# Nanobody substitutions against a Mytilus CS domain-containing protein

The target is a CS domain-containing protein from Mytilus.

Target sequence: MAEKEEYTIPDAITEEISSKIVETYISIPGLEVKWKIPGIGTAELKNNCSVTPTFNTESLEVVAVVKKDNGVEHKYKYTVQKLPGEIIPSECSTKFKDDQITIVLKKANQSSWEVLLQRGLEQAK

Starting nanobody, numbered sequentially rather than by an antibody scheme: QLQLVESGGGLVQAGGSMRLSCAASRNIQVFSMGWHRQAPGKQRELVAKIFLGSINYADSVKGRFTISRDNTKNTVYLQMNSLKVEDTAVYYCAAVQPSGDEPYWGQGTQVTVSS

Predicted complex (target, then binder):
Amino acid sequence: MAEKEEYTIPDAITEEISSKIVETYISIPGLEVKWKIPGIGTAELKNNCSVTPTFNTESLEVVAVVKKDNGVEHKYKYTVQKLPGEIIPSECSTKFKDDQITIVLKKANQSSWEVLLQRGLEQAK
Amino acid sequence: QLQLVESGGGLVQAGGSMRLSCAASRNIQVFSMGWHRQAPGKQRELVAKIFLGSINYADSVKGRFTISRDNTKNTVYLQMNSLKVEDTAVYYCAAVQPSGDEPYWGQGTQVTVSS
Repeated sequence: MAEKEEYTIPDAITEEISSKIVETYISIPGLEVKWKIPGIGTAELKNNCSVTPTFNTESLEVVAVVKKDNGVEHKYKYTVQKLPGEIIPSECSTKFKDDQITIVLKKANQSSWEVLLQRGLEQAK
Repeated sequence: QLQLVESGGGLVQAGGSMRLSCAASRNIQVFSMGWHRQAPGKQRELVAKIFLGSINYADSVKGRFTISRDNTKNTVYLQMNSLKVEDTAVYYCAAVQPSGDEPYWGQGTQVTVSS
């Protein structure tokens, strides 16, 4: 019998930052980052956390795993099967803060997603 | 730029209730919003915070205080029930951008709980 993979769908909100950039903020309770010099550089994940992003031209998936002190893993998957427009996968990224992932999307075309984002990005299940 | 203005503080008897409001100068939907408090001679401490569907409370206020937000009014609330004398403090609203670390702070509102 294959081991069961069970994922929680995280709460999320998406904001168009500019003609080129869209950012999605997702809540990942228990995600921890290593301390860096304040205000300098990008935070790194602590050893008990992993985040695996996959970006495609019109879709994306971000998997996060948080290992609690008692050894239990909490797994999260954020998926968008169809983005409002095309992105450039090699220019997309993720950034981290405690309890939060920011997904940075680089749009392939500089058309606005503002109207399309009124309902947020569609999440696949 | 974001400005935060707290209101609703005042004098209340122990066991009473009070609701604080924090009005923001712009949409706060993407922000992590929080309430902190500072009693005389003590360090400022987190009371409650809300980010998307995630809410956290300090142990000292769990079950008595409720944080909420109305994004259509750009306002965050703190409902305080079963107030105790030790809840006496200046209460500050805080907002943190998703991509930033520096909080925006309000100027604070005094809450005084009398026995």

All structures and binding effects described here are computed predictions, and none has been measured.

## CDR2 and the neighbouring loops

The first trial combines Phe31Tyr in the nanobody's CDR1 with Ser54Lys in CDR2. If tested, this pair is expected to come out far behind the starting design, which remains the running best. Position 31 has no stable contact with the target as either residue. Lys54 trades serine's hydrogen bond to target Ser27 for packing against target Pro29. Nearby, binder Leu52 gains contact with Ser27, while binder Gly53 loses its backbone hydrogen bond to target Asp11. This suggests a shift in CDR2, though either substitution could be responsible.

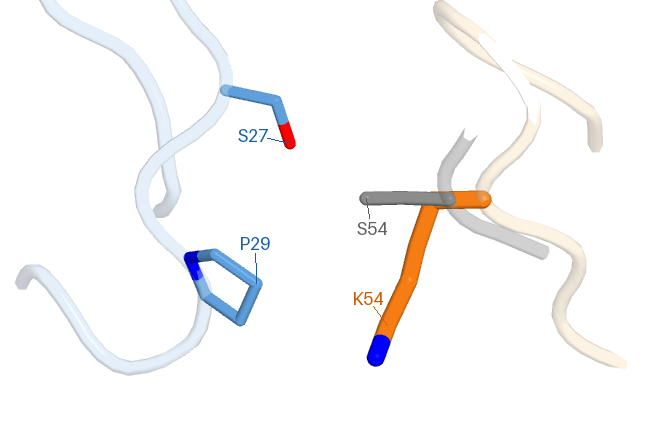
Ser54Lys beside target Ser27 and Pro29, with the old side chain gray, the new one orange and target residues blue. Throughout, dashed lines are the polar contacts of just the one model drawn; a bond that most other predictions lack is treated as absent in the text.

Introducing Gly53Glu in CDR2 and Asp101Asn in CDR3 is predicted to leave binding about the same, and neither is kept. Glu53 rests against target Asp11 in place of glycine's backbone hydrogen bond, so that bond appears replaceable. Position 101 stays peripheral: aspartate grazes target Lys97, and asparagine grazes both that residue and target Trp35.

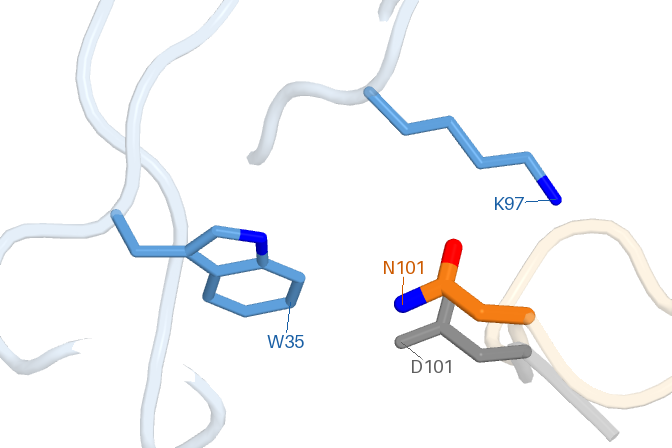
Asp101Asn with target Trp35 and Lys97.

Swapped into the running best, the CDR3 substitutions Pro98Tyr and Gly100Asn severely impair predicted binding. Pro98 normally lies against target Tyr25 and makes backbone hydrogen bonds to target Lys97 and Gln100, while the Gly100 backbone also bonds to that lysine. The variant cannot be placed reliably on the target. Proline restricts the backbone, so replacing it may disturb the loop shape behind these bonds, but its effect is not separated from that of Asn100.

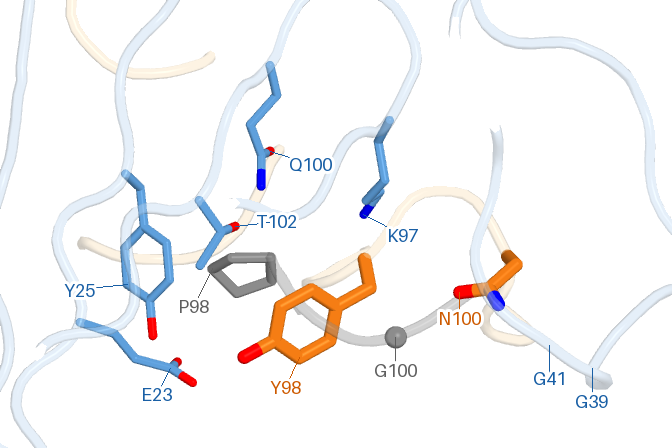
Pro98Tyr and Gly100Asn laid onto the earlier design's pose, with target residues including Tyr25, Lys97 and Gln100.

If Asn56Thr in CDR2 and Gly100Phe in CDR3 are tested together, they are expected to come out level with the running best, which stays unchanged. Neither residue at position 56 holds a contact with the target. Phe100 keeps the backbone hydrogen bond to target Lys97. A bond made through the main chain needs no particular side chain, which probably explains why a large ring is tolerated.

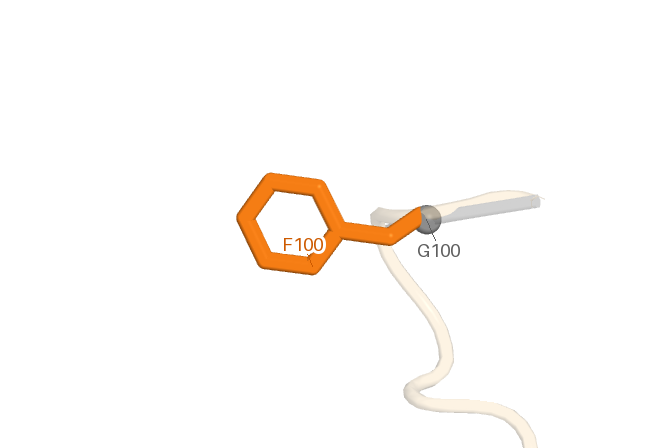
Gly100Phe, with no target residue close enough to be drawn.

## Contacts around target Ile13 and Ser27

Introducing Leu52Phe and Gly53His into CDR2 is predicted to lower binding. Phe52 retains leucine's packing against target Asp11, Ala12 and Ile13 and also reaches Ser27. His53 touches Asp11 and hydrogen bonds to it, where glycine offers a backbone bond, but binder Ser54 loses its bond to Ser27. Two adjacent rings may fit this surface awkwardly, although the contacts alone do not explain the decline.

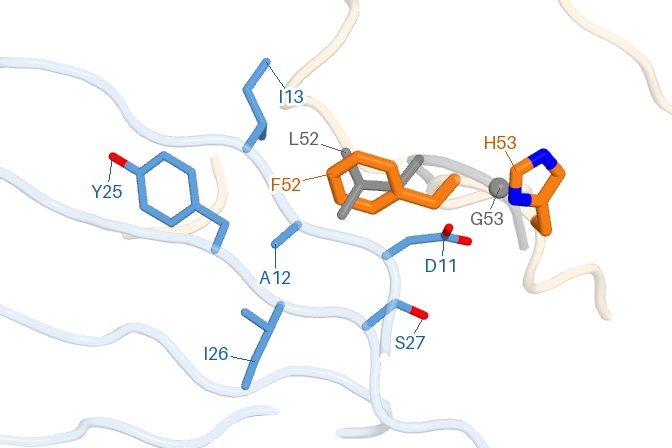
Leu52Phe and Gly53His with target residues including Asp11, Ala12, Ile13 and Ser27.

Swapped in alone, Ser54Gly makes little difference to predicted binding and is not carried forward. Without the hydroxyl, position 54 loses its hydrogen bond to target Ser27 and only brushes that residue, while binder Leu52 gains packing there. The bond seems to be worth little, as is common when water can satisfy the same polar groups.

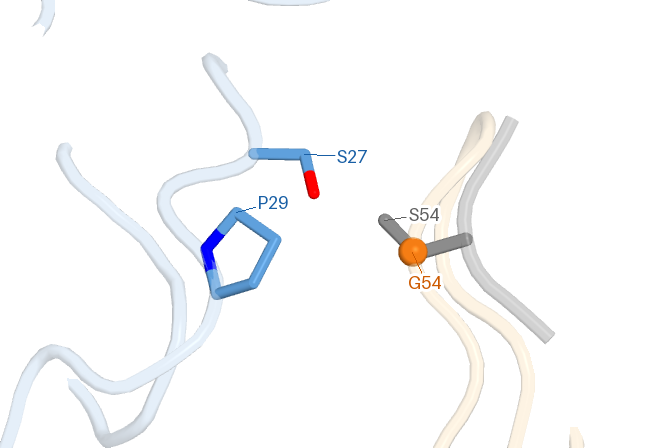
Ser54Gly beside target Ser27 and Pro29.

If Leu52Tyr and Gly100Tyr are tested, the prediction puts them far behind the running best. No dependable binding pose emerges, so the fate of Leu52's packing and Gly100's backbone bond is unknown. Since position 100 accepts phenylalanine, suspicion falls more on Tyr52, whose ring and hydroxyl may not fit against target Ala12 and Ile13. The pair does not establish that.

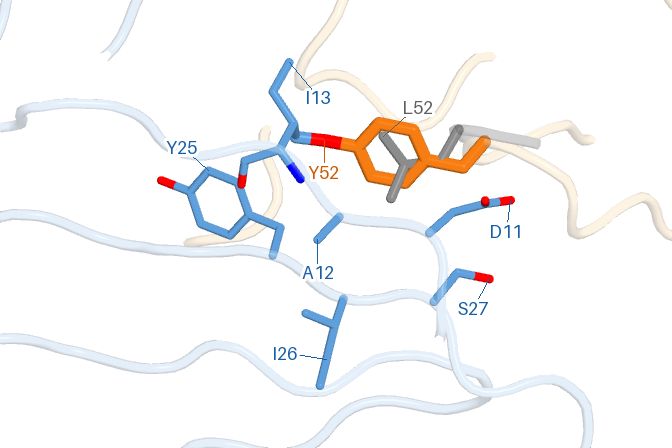
Leu52Tyr with target Asp11 to Ile13 and Tyr25 to Ser27.

Introducing Val30Phe in CDR1 with Leu52Gly is predicted to lower binding sharply. In the running best, Val30 sits against target Ile13, Glu15 and Tyr25, and Leu52 also touches Ile13. The variant's position on the target is uncertain. Phenylalanine could crowd a space suited to valine, glycine could leave a gap where leucine packs, or both could contribute.

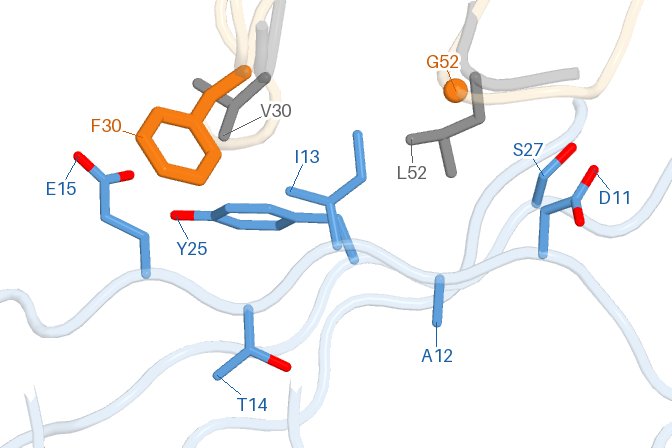
Val30Phe and Leu52Gly with target residues including Asp11, Ile13, Glu15 and Tyr25.

Placed in the running best, Phe51Leu in CDR2 and Gly100Lys in CDR3 greatly impair modelled binding. Phe51 ordinarily covers target Ser27 and Gln100, and the variant yields no trustworthy pose for comparison. Leucine is hydrophobic but lacks the ring's broad, flat face. Lys100 also brings a positive charge to a position that bonds to target Lys97, so there are two plausible causes.

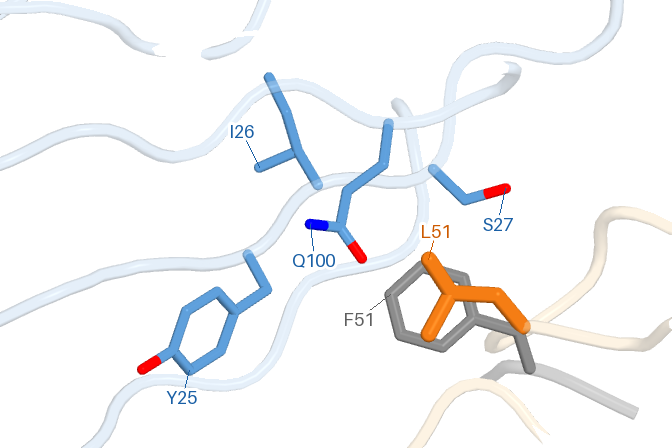
Phe51Leu with target Tyr25, Ile26, Ser27 and Gln100.

If Ser54His is tested, it is expected to finish level with the running best, so serine stays. Histidine gives up the hydrogen bond to target Ser27 and leans on target Pro29, just as lysine does in the first trial. That exchange alone is therefore unlikely to explain the first result, which may instead involve lysine's charge or the accompanying Phe31Tyr.

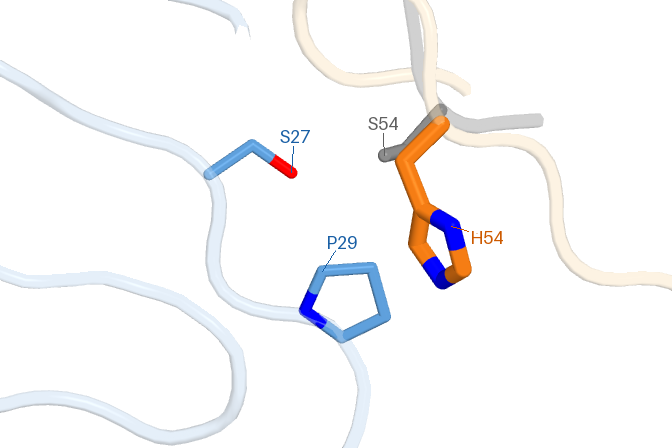
Ser54His beside target Ser27 and Pro29.

## Contacts around target Glu15 and Gln100

Introducing Gln97Lys and Gly100Glu into CDR3 is predicted to raise binding, and this variant becomes the running best. Both positions keep their backbone hydrogen bonds to target Lys97. The binder's new Lys97 adds a salt bridge to target Glu15 and lies against target Tyr25, while binder Pro98 exchanges its backbone bond to target Gln100 for packing. Lysine suits such a site because its hydrocarbon stem can rest on a ring while its charged tip reaches a carboxylate. That is a plausible source of the gain, but Glu100 may contribute too.

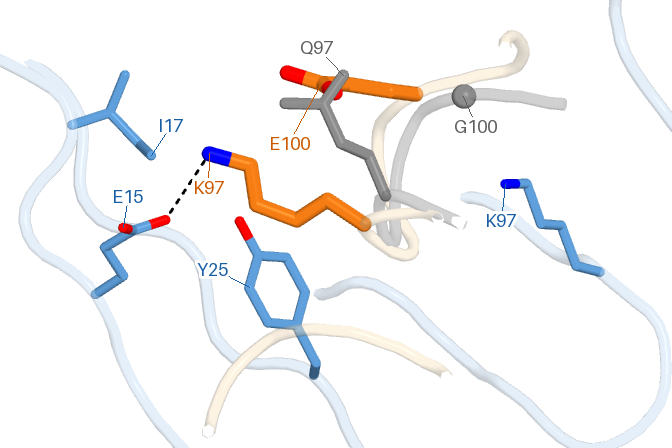
Gln97Lys and Gly100Glu with target Glu15, Ile17, Tyr25 and Lys97.

Added to this running best, Ser32Asp in CDR1 boosts predicted binding and is carried forward with Gln97Lys and Gly100Glu. Serine makes only glancing contact with target Gln100, whereas aspartate forms a hydrogen bond to it. The carboxylate reaches slightly farther and is a good acceptor for a glutamine amide. The gain belongs to this one substitution, with the new bond as its likely cause.

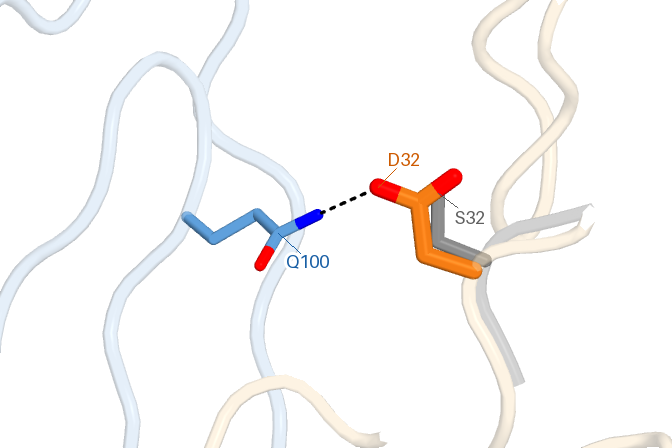
Ser32Asp beside target Gln100.

## The strand surface around target Tyr25

If Phe51Met and Glu100Tyr are tested on that background, they are expected to fall far behind the running best. Phe51 now spans target Tyr25, Ser27 and Gln100, and Glu100 holds the backbone bond to target Lys97. The variant has no reliably modelled pose. Flexible methionine may be a poor replacement for a rigid ring, though the change at position 100 could also matter.

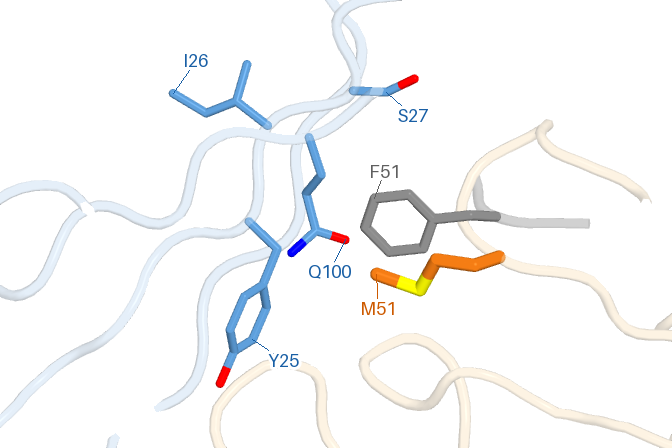
Phe51Met with target Tyr25, Ile26, Ser27 and Gln100.

Introducing Leu52Ser alone is predicted to weaken binding greatly. Leucine bridges target Asp11, Ala12, Ile13 and Ser27, and with serine there is no convincing placement of the nanobody. A small polar side chain probably cannot supply the same hydrophobic packing. This isolates the importance of position 52, which the earlier pairs only suggest.

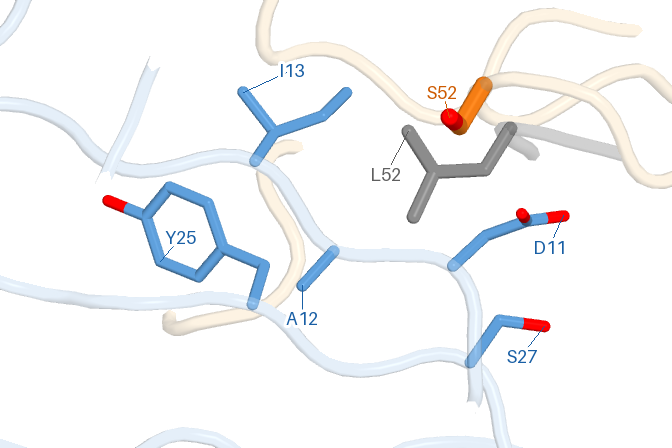
Leu52Ser with target Asp11, Ala12, Ile13, Tyr25 and Ser27.

Swapped into the running best, Asp32Glu leaves predicted binding essentially unaltered, and aspartate is retained. Glutamate also hydrogen bonds to target Gln100. The site appears to accept a carboxylate at either length, with nothing gained from the extra methylene.

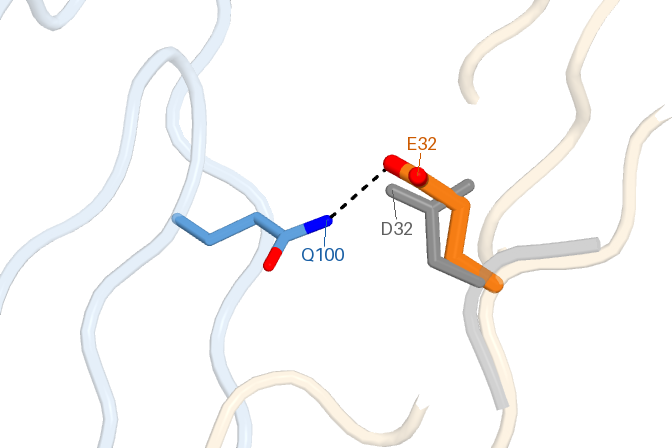
Asp32Glu beside target Gln100.

If Phe51Asn is tested, it is expected to trail the running best by a wide margin. The ring that covers target Tyr25, Ser27 and Gln100 is gone, and the complex can no longer be modelled with confidence. Although those neighbours all carry polar groups, a small amide is apparently no substitute. Together with the leucine and methionine variants, this points to a need for broad aromatic packing.

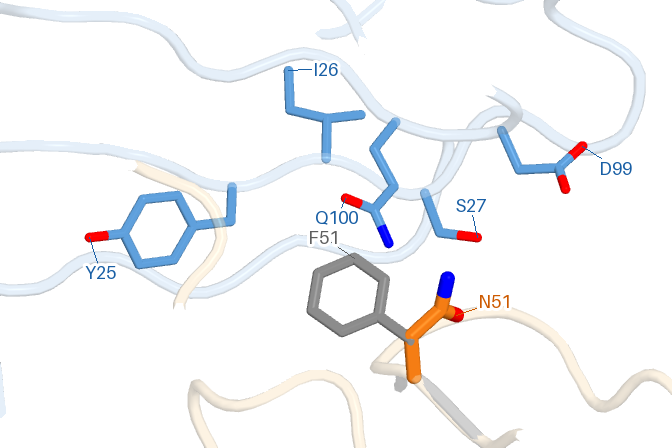
Phe51Asn laid onto the earlier design's pose, with target residues including Tyr25, Ser27 and Gln100.

Introducing Pro98Leu and Glu100Asp is predicted to reduce binding steeply. Leu98 lies against target Lys95, Phe96 and Lys97, away from proline's partners Tyr25 and Gln100, and Asp100 has no lasting contact. All three CDR3 backbone bonds to target Lys97 disappear, as do the bonds from binder Asp32 to target Gln100 and binder Gly53 to target Asp11.

New salt bridges join binder Asp32 to target Lys97 and binder Lys49 to target Asp99, but those two lysines also come close enough to repel. Such widespread changes suggest a shifted binding pose that the new bridges cannot compensate for. Losing proline's rigidity is a possible cause, though Asp100 cannot be excluded.

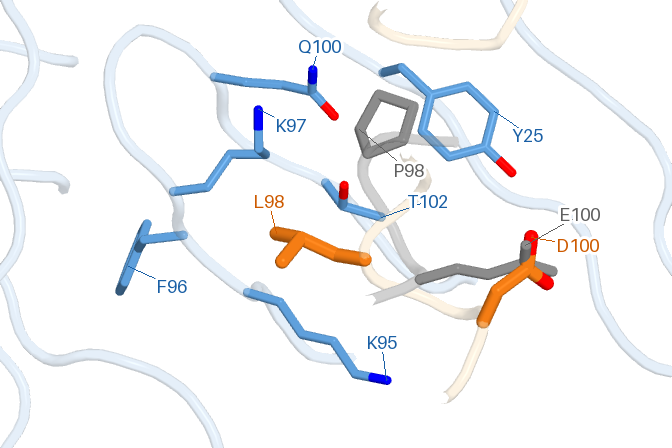
Pro98Leu and Glu100Asp with target Tyr25, Lys95, Phe96, Lys97, Gln100 and Thr102.

## The whole interface

The best design overall carries Ser32Asp, Gln97Lys and Gly100Glu. It is predicted to bind far better than the starting nanobody, with a confidently modelled interface.

Final sequence: QLQLVESGGGLVQAGGSMRLSCAASRNIQVFDMGWHRQAPGKQRELVAKIFLGSINYADSVKGRFTISRDNTKNTVYLQMNSLKVEDTAVYYCAAVKPSEDEPYWGQGTQVTVSS

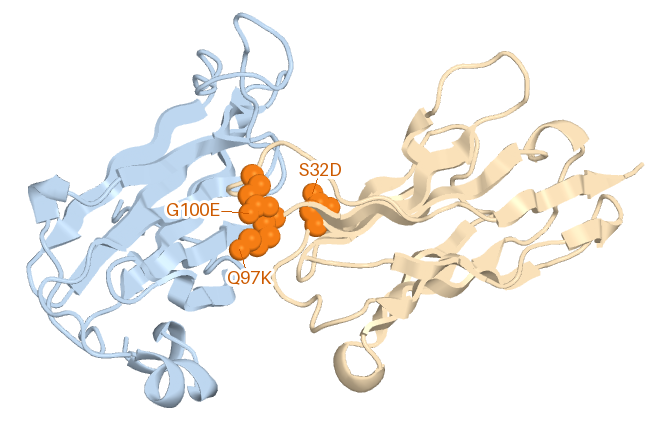
The final complex, with the target pale blue, the binder pale orange and side chains that differ from the start as orange spheres.

The predictions favor a binder that lays hydrophobic side chains across the target strands bearing Ile13, Tyr25 and Ser27. Here that means aromatic Phe51 and aliphatic Leu52, supported by compact Val30 and rigid Pro98, although the evidence for those last two comes only from paired substitutions. CDR3 is best kept in a shape that lets positions 97, 98 and 100 make backbone hydrogen bonds to target Lys97.

Around that core, the favored design has an acidic residue at position 32 for target Gln100, and a lysine at 97, introduced together with Glu100, for target Glu15 and Tyr25. Binder Arg26 also forms a salt bridge with Glu15, and binder Ser99 bonds to target Glu23 and touches Tyr25, but no trial probes either residue.

Binder positions 53, 54, 56, 100 and 101 each accept at least one alternative with little predicted effect. The changes to avoid are small polar residues at 51 or 52 and, less certainly, nonaromatic replacements at 51, rings at 30 or 52, glycine at 52 and the loss of proline at 98.